Scientist: Our target is a DUF1819 family protein from Roseburia inulinivorans, and the starting design is a minibinder of 86 residues.

Target sequence: MLWHPIDRLEYMNHLTSFNITTTVKYTENEILKKTGLSQAAFHRKAIDAFLAGDQKIDRRLKIKEISNPEYVKRSFKELIYLDDERRKLLEPIMERENVGITVVLFQALYDYCFEMASVLDHDVVKNIIEGNYTL

Starting design: MREPRLELARALLRVRRSSEGDLERAAEEAAALVERLTSARELRSMVFLFFAFYSGDRPDSERAARRLLRRVESARRRQRRLRARR

Backbone model:
């Protein structure tokens, strides 16, 4: 019932931040409105879909040099509660692809947002493509 | 949720696996699915959306999307010609 210092450390280890593009963030927000899913449920579905899929990381997300014209700027900080089981399943992918957890999380969210964008009305998709939105 | 849009989305995501962003493979896979799409608007929307997710503020996504669309149409015409020869 009462918290314990170790429990709080484990809870803090579950909270992870990762940066995503504003386009992906806006698309996520529109999908959540359309489907009624919570952000936490959406994140879990995205990770599970990634784990069930090809588990590939886009080469552009591996570019770390900001001066590289193919560098993907990810300016929105997303927060996620990542349980130990999912974290353990993502670790081999991080090693195989030679990327940190934040890149894997962005790729998972990217892929799921792209698939789930199929539920959005055409007008919403047009706004996303044209950058006609604010966060 | 429309099944052809979802299948096209998955095809575009699979092509991302190529380190060179193999546009020819992307075009062939998309063309093979195009018979199931009833609207060129849907194809165009999904291709532009695919590239928009990387850009946020990068103007080259539209050029890349248009290049992919041209290749998809070329691949579709080629596939139709090959099927007609039997």

How does the binder sit?

Colleague: The structures and binding effects are all computational predictions that experiments would have to confirm. The binder lays helices 1 and 3 against the target, surrounding target Phe114 with Ala9, Leu12, Leu13, Met46, Leu49, Phe50 and Phe53. Along helix 1, Arg10, Arg16 and Arg17 form salt bridges to target Glu115, Asp111 and Asp54, respectively.

Scientist: What happens with R16E and E20K in the binder?

Colleague: That mutant is predicted to be deleterious. Binder Arg16 pairs with target Asp111 and lies against Asp58, so a glutamate there probably meets repulsion. Binder Glu20, in helix 2, has no lasting contact. The mutant cannot be placed reliably, which leaves its new contacts unknown.

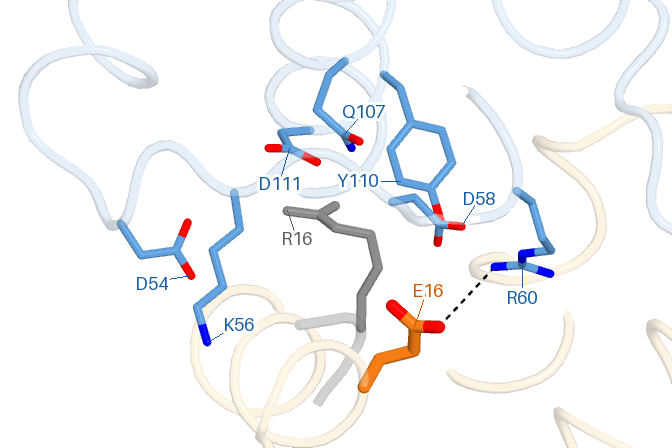
R16E, with the old side chain gray, the new one orange and target residues blue, including Asp58 and Asp111. Throughout, dashed lines are the polar contacts of just the one model drawn; only those that persist from model to model count as bonds in the text.

Scientist: And E20P with L49R?

Colleague: The pair is predicted to be strongly deleterious, and its placement is uncertain. Binder Leu49 nestles among target Phe114, Val125, Ile128 and Ile129, where burying a charge should be costly. Proline could also disturb helix 2.

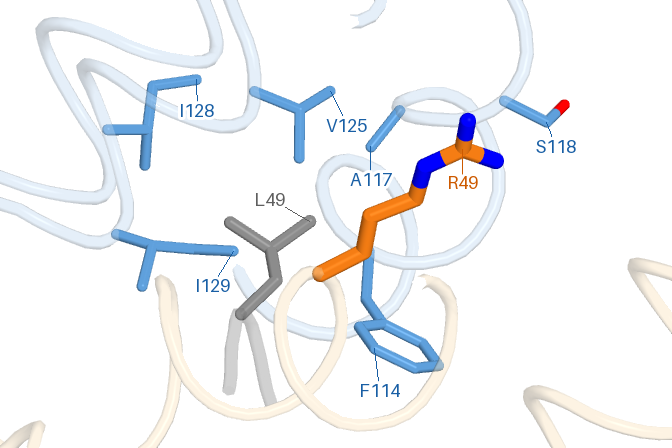
L49R beside target Phe114, Val125, Ile128 and Ile129.

Scientist: How about E20Y and A52L?

Colleague: These are predicted to be neutral, so the starting design stays. Binder position 20 still has no steady partner. Binder Ala52 makes a backbone hydrogen bond to target Thr23, whereas leucine leans on Ile129 instead. Binder Arg41 and Tyr54 gain hydrogen bonds to target His122 and Gln107, so gains and losses may cancel.

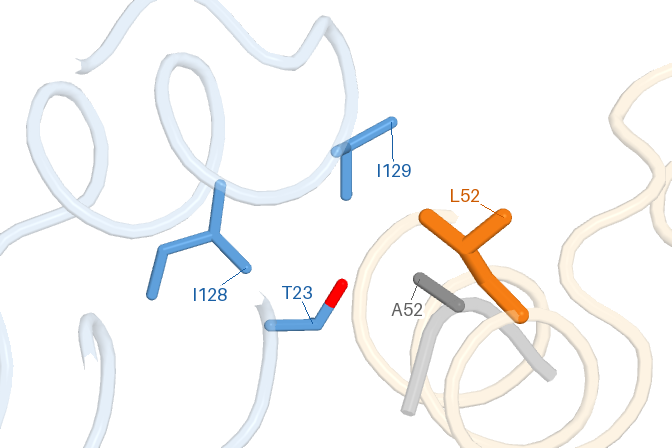
A52L with target Thr23, Ile128 and Ile129.

Scientist: What do R16V and A52G do?

Colleague: They are predicted to be deleterious, with no dependable bound arrangement. Valine cannot reproduce the salt bridge from binder Arg16 to target Asp111, and glycine may loosen helix 3 near target Thr23. Either could be responsible.

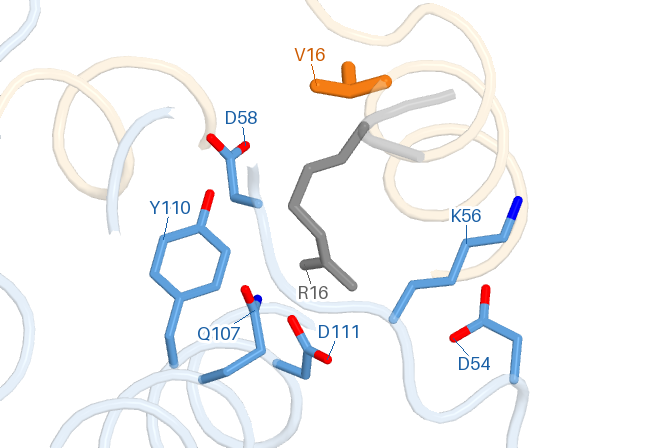
R16V near target Asp58, Tyr110 and Asp111.

Scientist: Suppose we combine A9E and F53L?

Colleague: The combination is predicted to be strongly deleterious. Binder Ala9 rests against target Phe114, while binder Phe53 fits among target Thr23, Val24, Thr27, Tyr110, Cys113 and Phe114. The new contacts are unresolved, but glutamate presumably brings charge against an aromatic ring, and leucine may underfill the pocket.

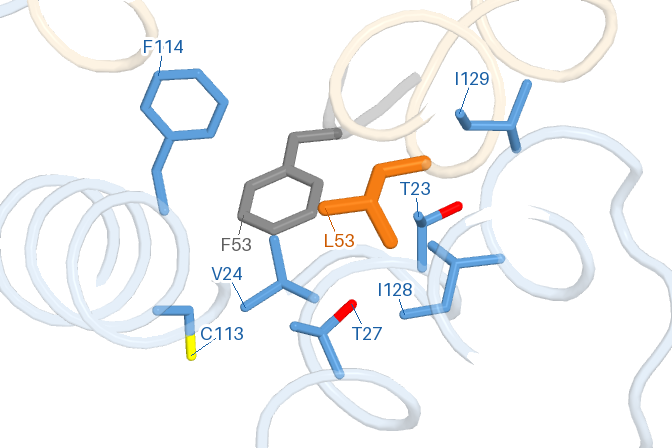
F53L, laid onto the earlier design's pose, among target Val24, Thr27, Cys113 and Phe114.

Scientist: What about L13F with R17H?

Colleague: This mutant is predicted to be deleterious, and how it docks is unclear. Binder Leu13 fits against target Tyr110, Asp111 and Phe114, where a ring might be crowded. Binder Arg17 touches target Lys56 and pairs with Asp54, a salt bridge that a mostly uncharged histidine is unlikely to keep.

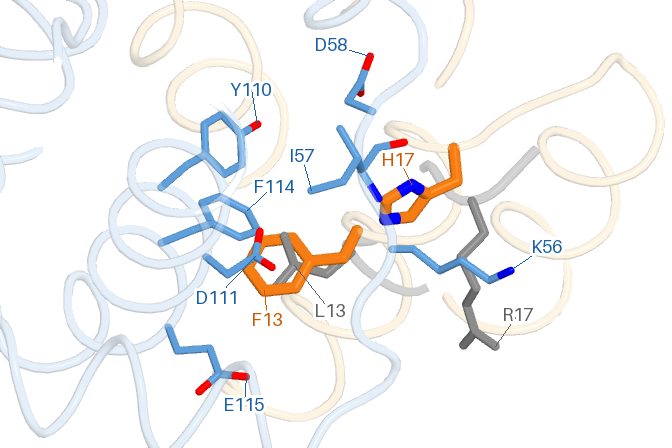
L13F and R17H, overlaid on the earlier design's pose, with target Lys56, Tyr110, Asp111 and Phe114.

Scientist: How do R5D and E20S fare?

Colleague: Together they are predicted to be strongly deleterious. Binder Arg5 lies against target Ser118, and a short, acidic aspartate may not substitute for it. With no trustworthy placement for the mutant, though, the contacts don't explain so large an effect.

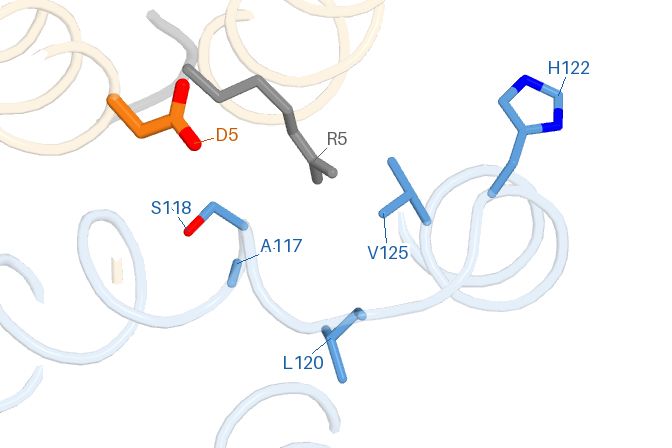
R5D near target Ser118, Leu120 and His122.

Scientist: And R17Y plus L49E?

Colleague: That is also predicted to be strongly deleterious, with the bound geometry unsettled. Tyrosine cannot form the salt bridge to target Asp54, and glutamate would face the nonpolar patch around target Val125 and Ile129. Both charges at binder position 49 accompany large setbacks, suggesting a need for a hydrophobic residue, although neither appears alone.

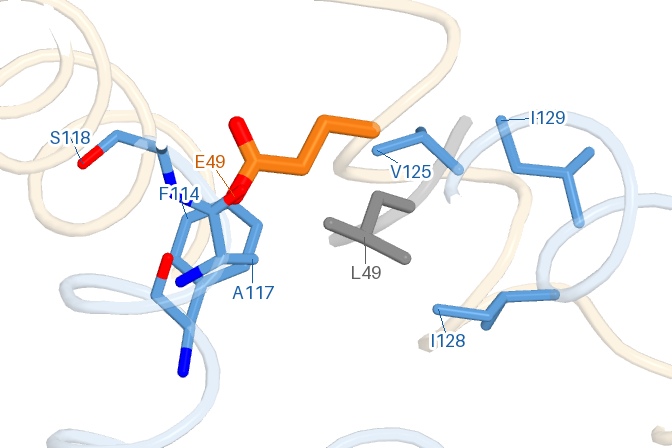
L49E, laid onto the earlier design's pose, beside target Phe114, Val125 and Ile129.

Scientist: What comes of S19Y and L49F?

Colleague: They are predicted to be deleterious. Binder Ser19 is a loop residue without a stable target contact. Phenylalanine keeps position 49 hydrophobic, but its rigid ring may fit leucine's space poorly. That is tentative, since this mutant has no reliable docking either.

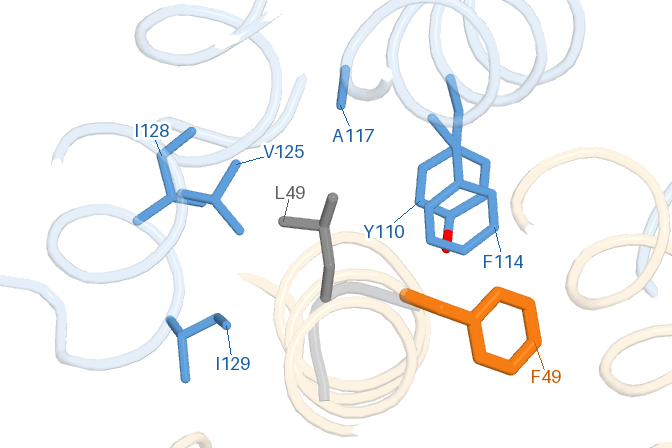
L49F with target Phe114, Val125, Ile128 and Ile129.

Scientist: How about Y54F with S55G?

Colleague: This mutant is predicted to be beneficial and becomes the best design so far. Binder Tyr54, at the end of helix 3, hydrogen-bonds to target Asp58 and touches Val72 and Tyr110. Phenylalanine gives up the hydrogen bond, keeps those neighbours and also reaches target Arg60, Leu61 and Phe106. Losing the hydroxyl may let the ring settle into a more hydrophobic spot. In the adjoining loop, Gly55 grazes target Thr21 and Thr23, where serine had no steady contact, so either mutation could contribute.

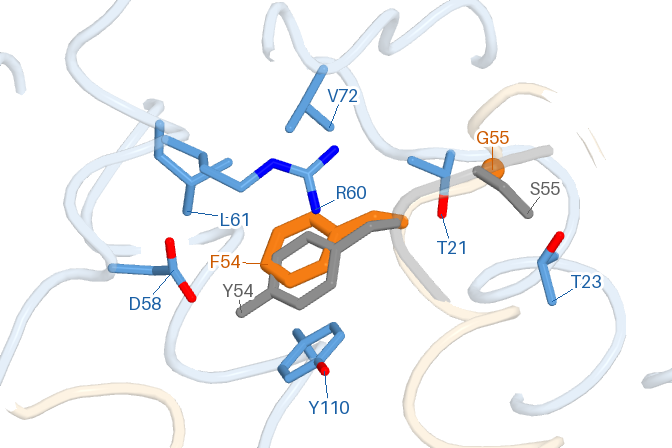
Y54F and S55G with target Thr21, Thr23, Asp58, Leu61 and Tyr110.

Scientist: Carrying those forward, what do E3D and R58P do?

Colleague: They are predicted to be strongly deleterious. In the best design so far, binder Arg58 in helix 4 lies against target Glu130 and hydrogen-bonds to its backbone. Proline loses that attachment and may distort the helix. In a binder loop, Asp3 just brushes target Ser118, where Glu3 had no regular partner, so the contacts point more toward R58P.

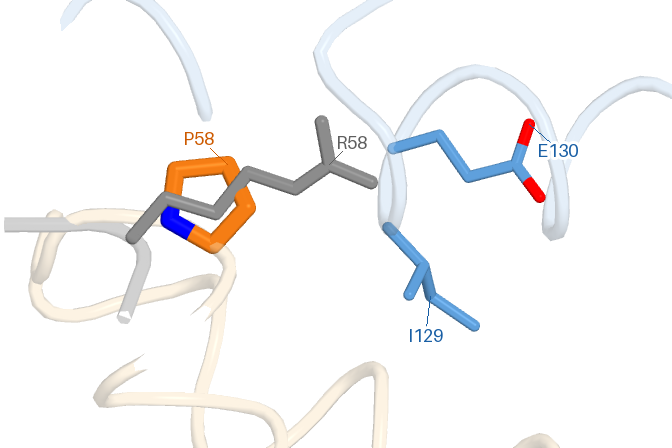
R58P beside target Ile129 and Glu130.

Scientist: And L6F with S45R?

Colleague: The pair is predicted to be deleterious. Binder Leu6 touches target Glu115, and phenylalanine adds Ser118 and Val119. Binder Ser45 only skims target Val125 and Ile129, while arginine rests against His122 and Val125. Elsewhere, however, binder Arg5 and Phe53 lose hydrogen bonds to target Leu120 and Thr21, and binder Phe54 leaves target Leu61. The added bulk may shift the binder, making local gains at the expense of the wider fit.

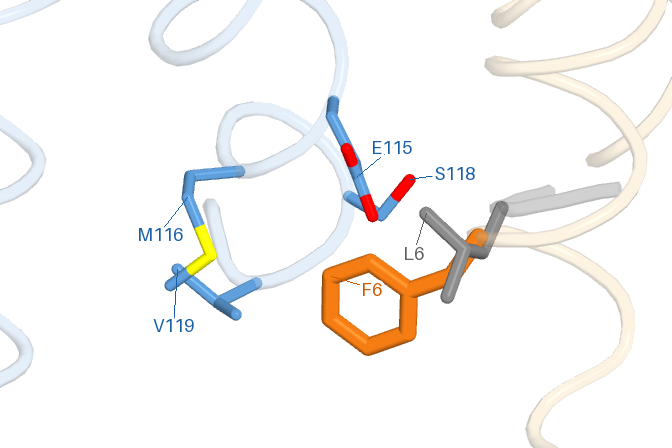
L6F with target Glu115, Ser118 and Val119.

Scientist: What about S45R with F50M?

Colleague: That is predicted to be strongly beneficial, and both mutations join the best design so far. Binder Arg45 again lies along target His122 and Val125, now with a hydrogen bond to His122. Also in helix 3, Met50 keeps phenylalanine's contact with target Phe114 and adds packing and a backbone hydrogen bond to Tyr110. Flexible methionine may fit better between those rings. Binder Ala9, Arg16 and Arg17 gain interactions with target Glu115, Tyr110 and Asp58, respectively, although the bond from binder Arg5 to target Leu120 goes. S45R appears with opposite outcomes, so its partner mutation evidently matters.

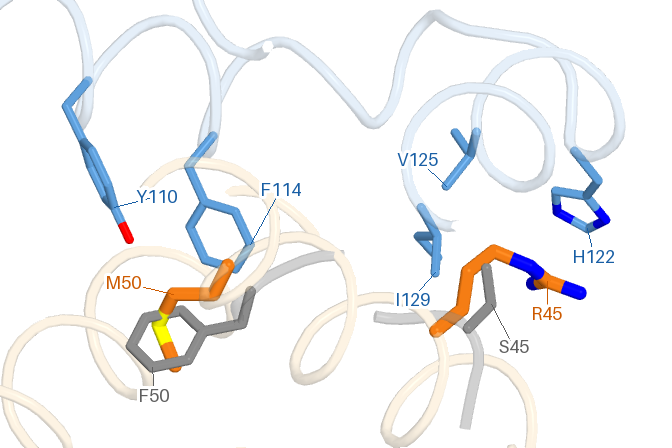
S45R and F50M with target Tyr110, Phe114, His122 and Val125.

Scientist: On that background, what happens with E3D and P59V?

Colleague: They are predicted to be beneficial, so both are kept. Neither position holds a steady target contact before or after, and binder Arg17 loses its salt bridge to target Asp54, so the contacts don't account for the gain. Replacing proline might steady helix 4. The result also strengthens the suspicion that R58P caused the earlier setback involving E3D.

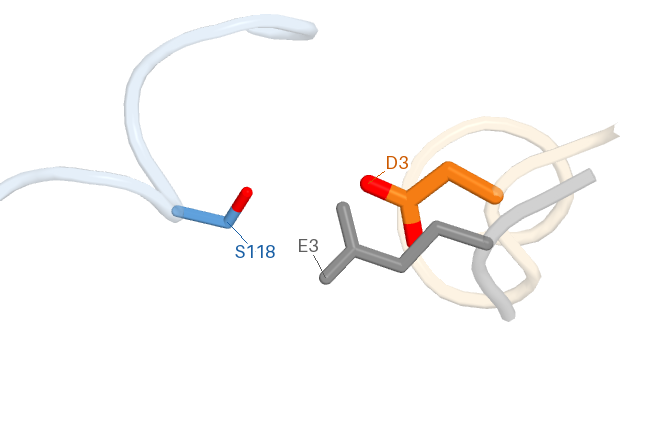
E3D with target Ser118.

Scientist: How do R10D and L49I fare?

Colleague: This mutant is predicted to be deleterious. The salt bridge from binder Arg10 to target Glu115 gives way to an aspartate near the same negative charge. Binder Ile49 retains target Phe114, Val125 and Ile129 but misses Ile128. Other contacts reshuffle, with binder Arg17 regaining target Asp54 and binder Phe54 losing target Phe106. Repulsion and altered packing are both plausible causes.

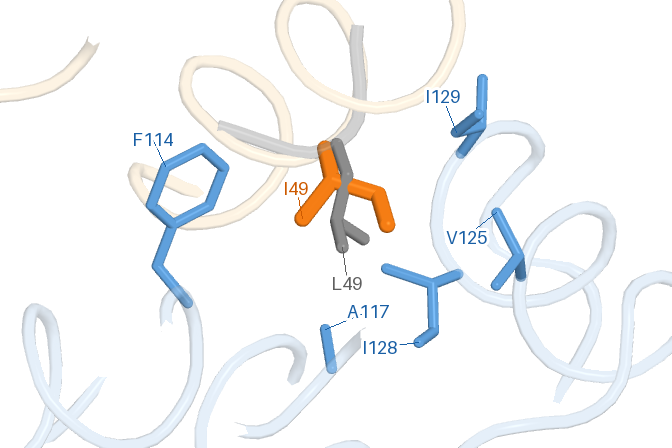
L49I among target Phe114, Val125, Ile128 and Ile129.

Scientist: And L49Q with F53Y?

Colleague: These are predicted to be strongly deleterious. Binder Gln49 keeps target Phe114 and Val125 but loses Ile128 and Ile129. Binder Tyr53 picks up target Ile128 while giving up Val24, Cys113 and the backbone hydrogen bond to Thr21. Both mutations bring polar groups into largely nonpolar surroundings, which probably outweighs binder Arg17 recovering target Asp54 and Lys56.

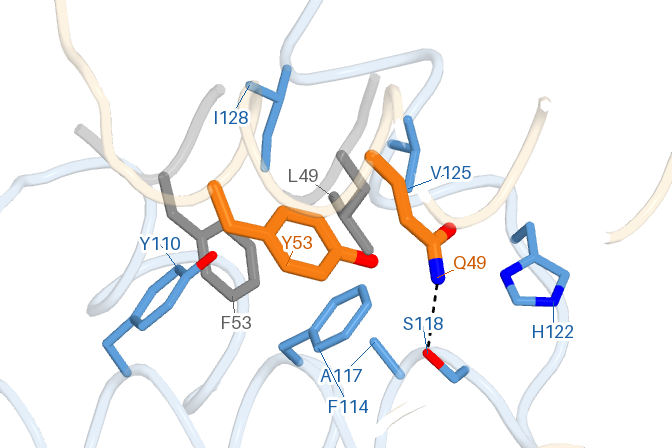
F53Y and L49Q with target Tyr110, Phe114, Val125 and Ile128.

Scientist: Which design is best overall?

Colleague: The one carrying E3D, S45R, F50M, Y54F, S55G and P59V. Together these are predicted to be strongly beneficial relative to the start, and the interface is modelled with confidence.

Final design: MRDPRLELARALLRVRRSSEGDLERAAEEAAALVERLTSARELRRMVFLMFAFFGGDRVDSERAARRLLRRVESARRRQRRLRARR

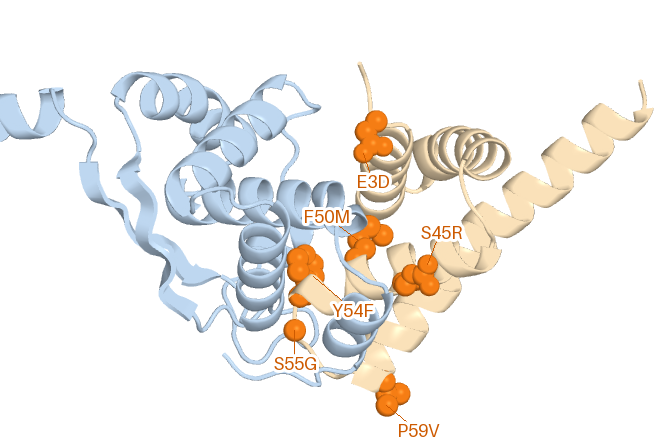
The whole final complex, with the target pale blue, the binder pale orange and side chains that differ from the start as orange spheres.

Scientist: So what does this target want from a binder?

Colleague: The predictions favor a hydrophobic face around target Phe114 and Tyr110, with small Ala9, aliphatic Leu12 and Leu13, and flexible Met46 and Met50 on the binder. They favor leucine at binder position 49, against target Val125, Ile128 and Ile129, and phenylalanines at 53 and 54, reaching toward target Val24 and Leu61, respectively.

Around that core they favor arginines. Binder Arg10, Arg16 and Arg17 end up paired with target Glu115, Asp58 and Asp111, while binder Arg5, Arg45 and Arg58 meet target Ser118, His122 and Glu130.

Because the mutations come in pairs, individual preferences remain inferences. Still, the predictions argue against acidic residues at binder positions 5, 9, 10 and 16, charged or polar residues at 49, phenylalanine at 6, 13 or 49, leucine or tyrosine at 53, and proline at 58.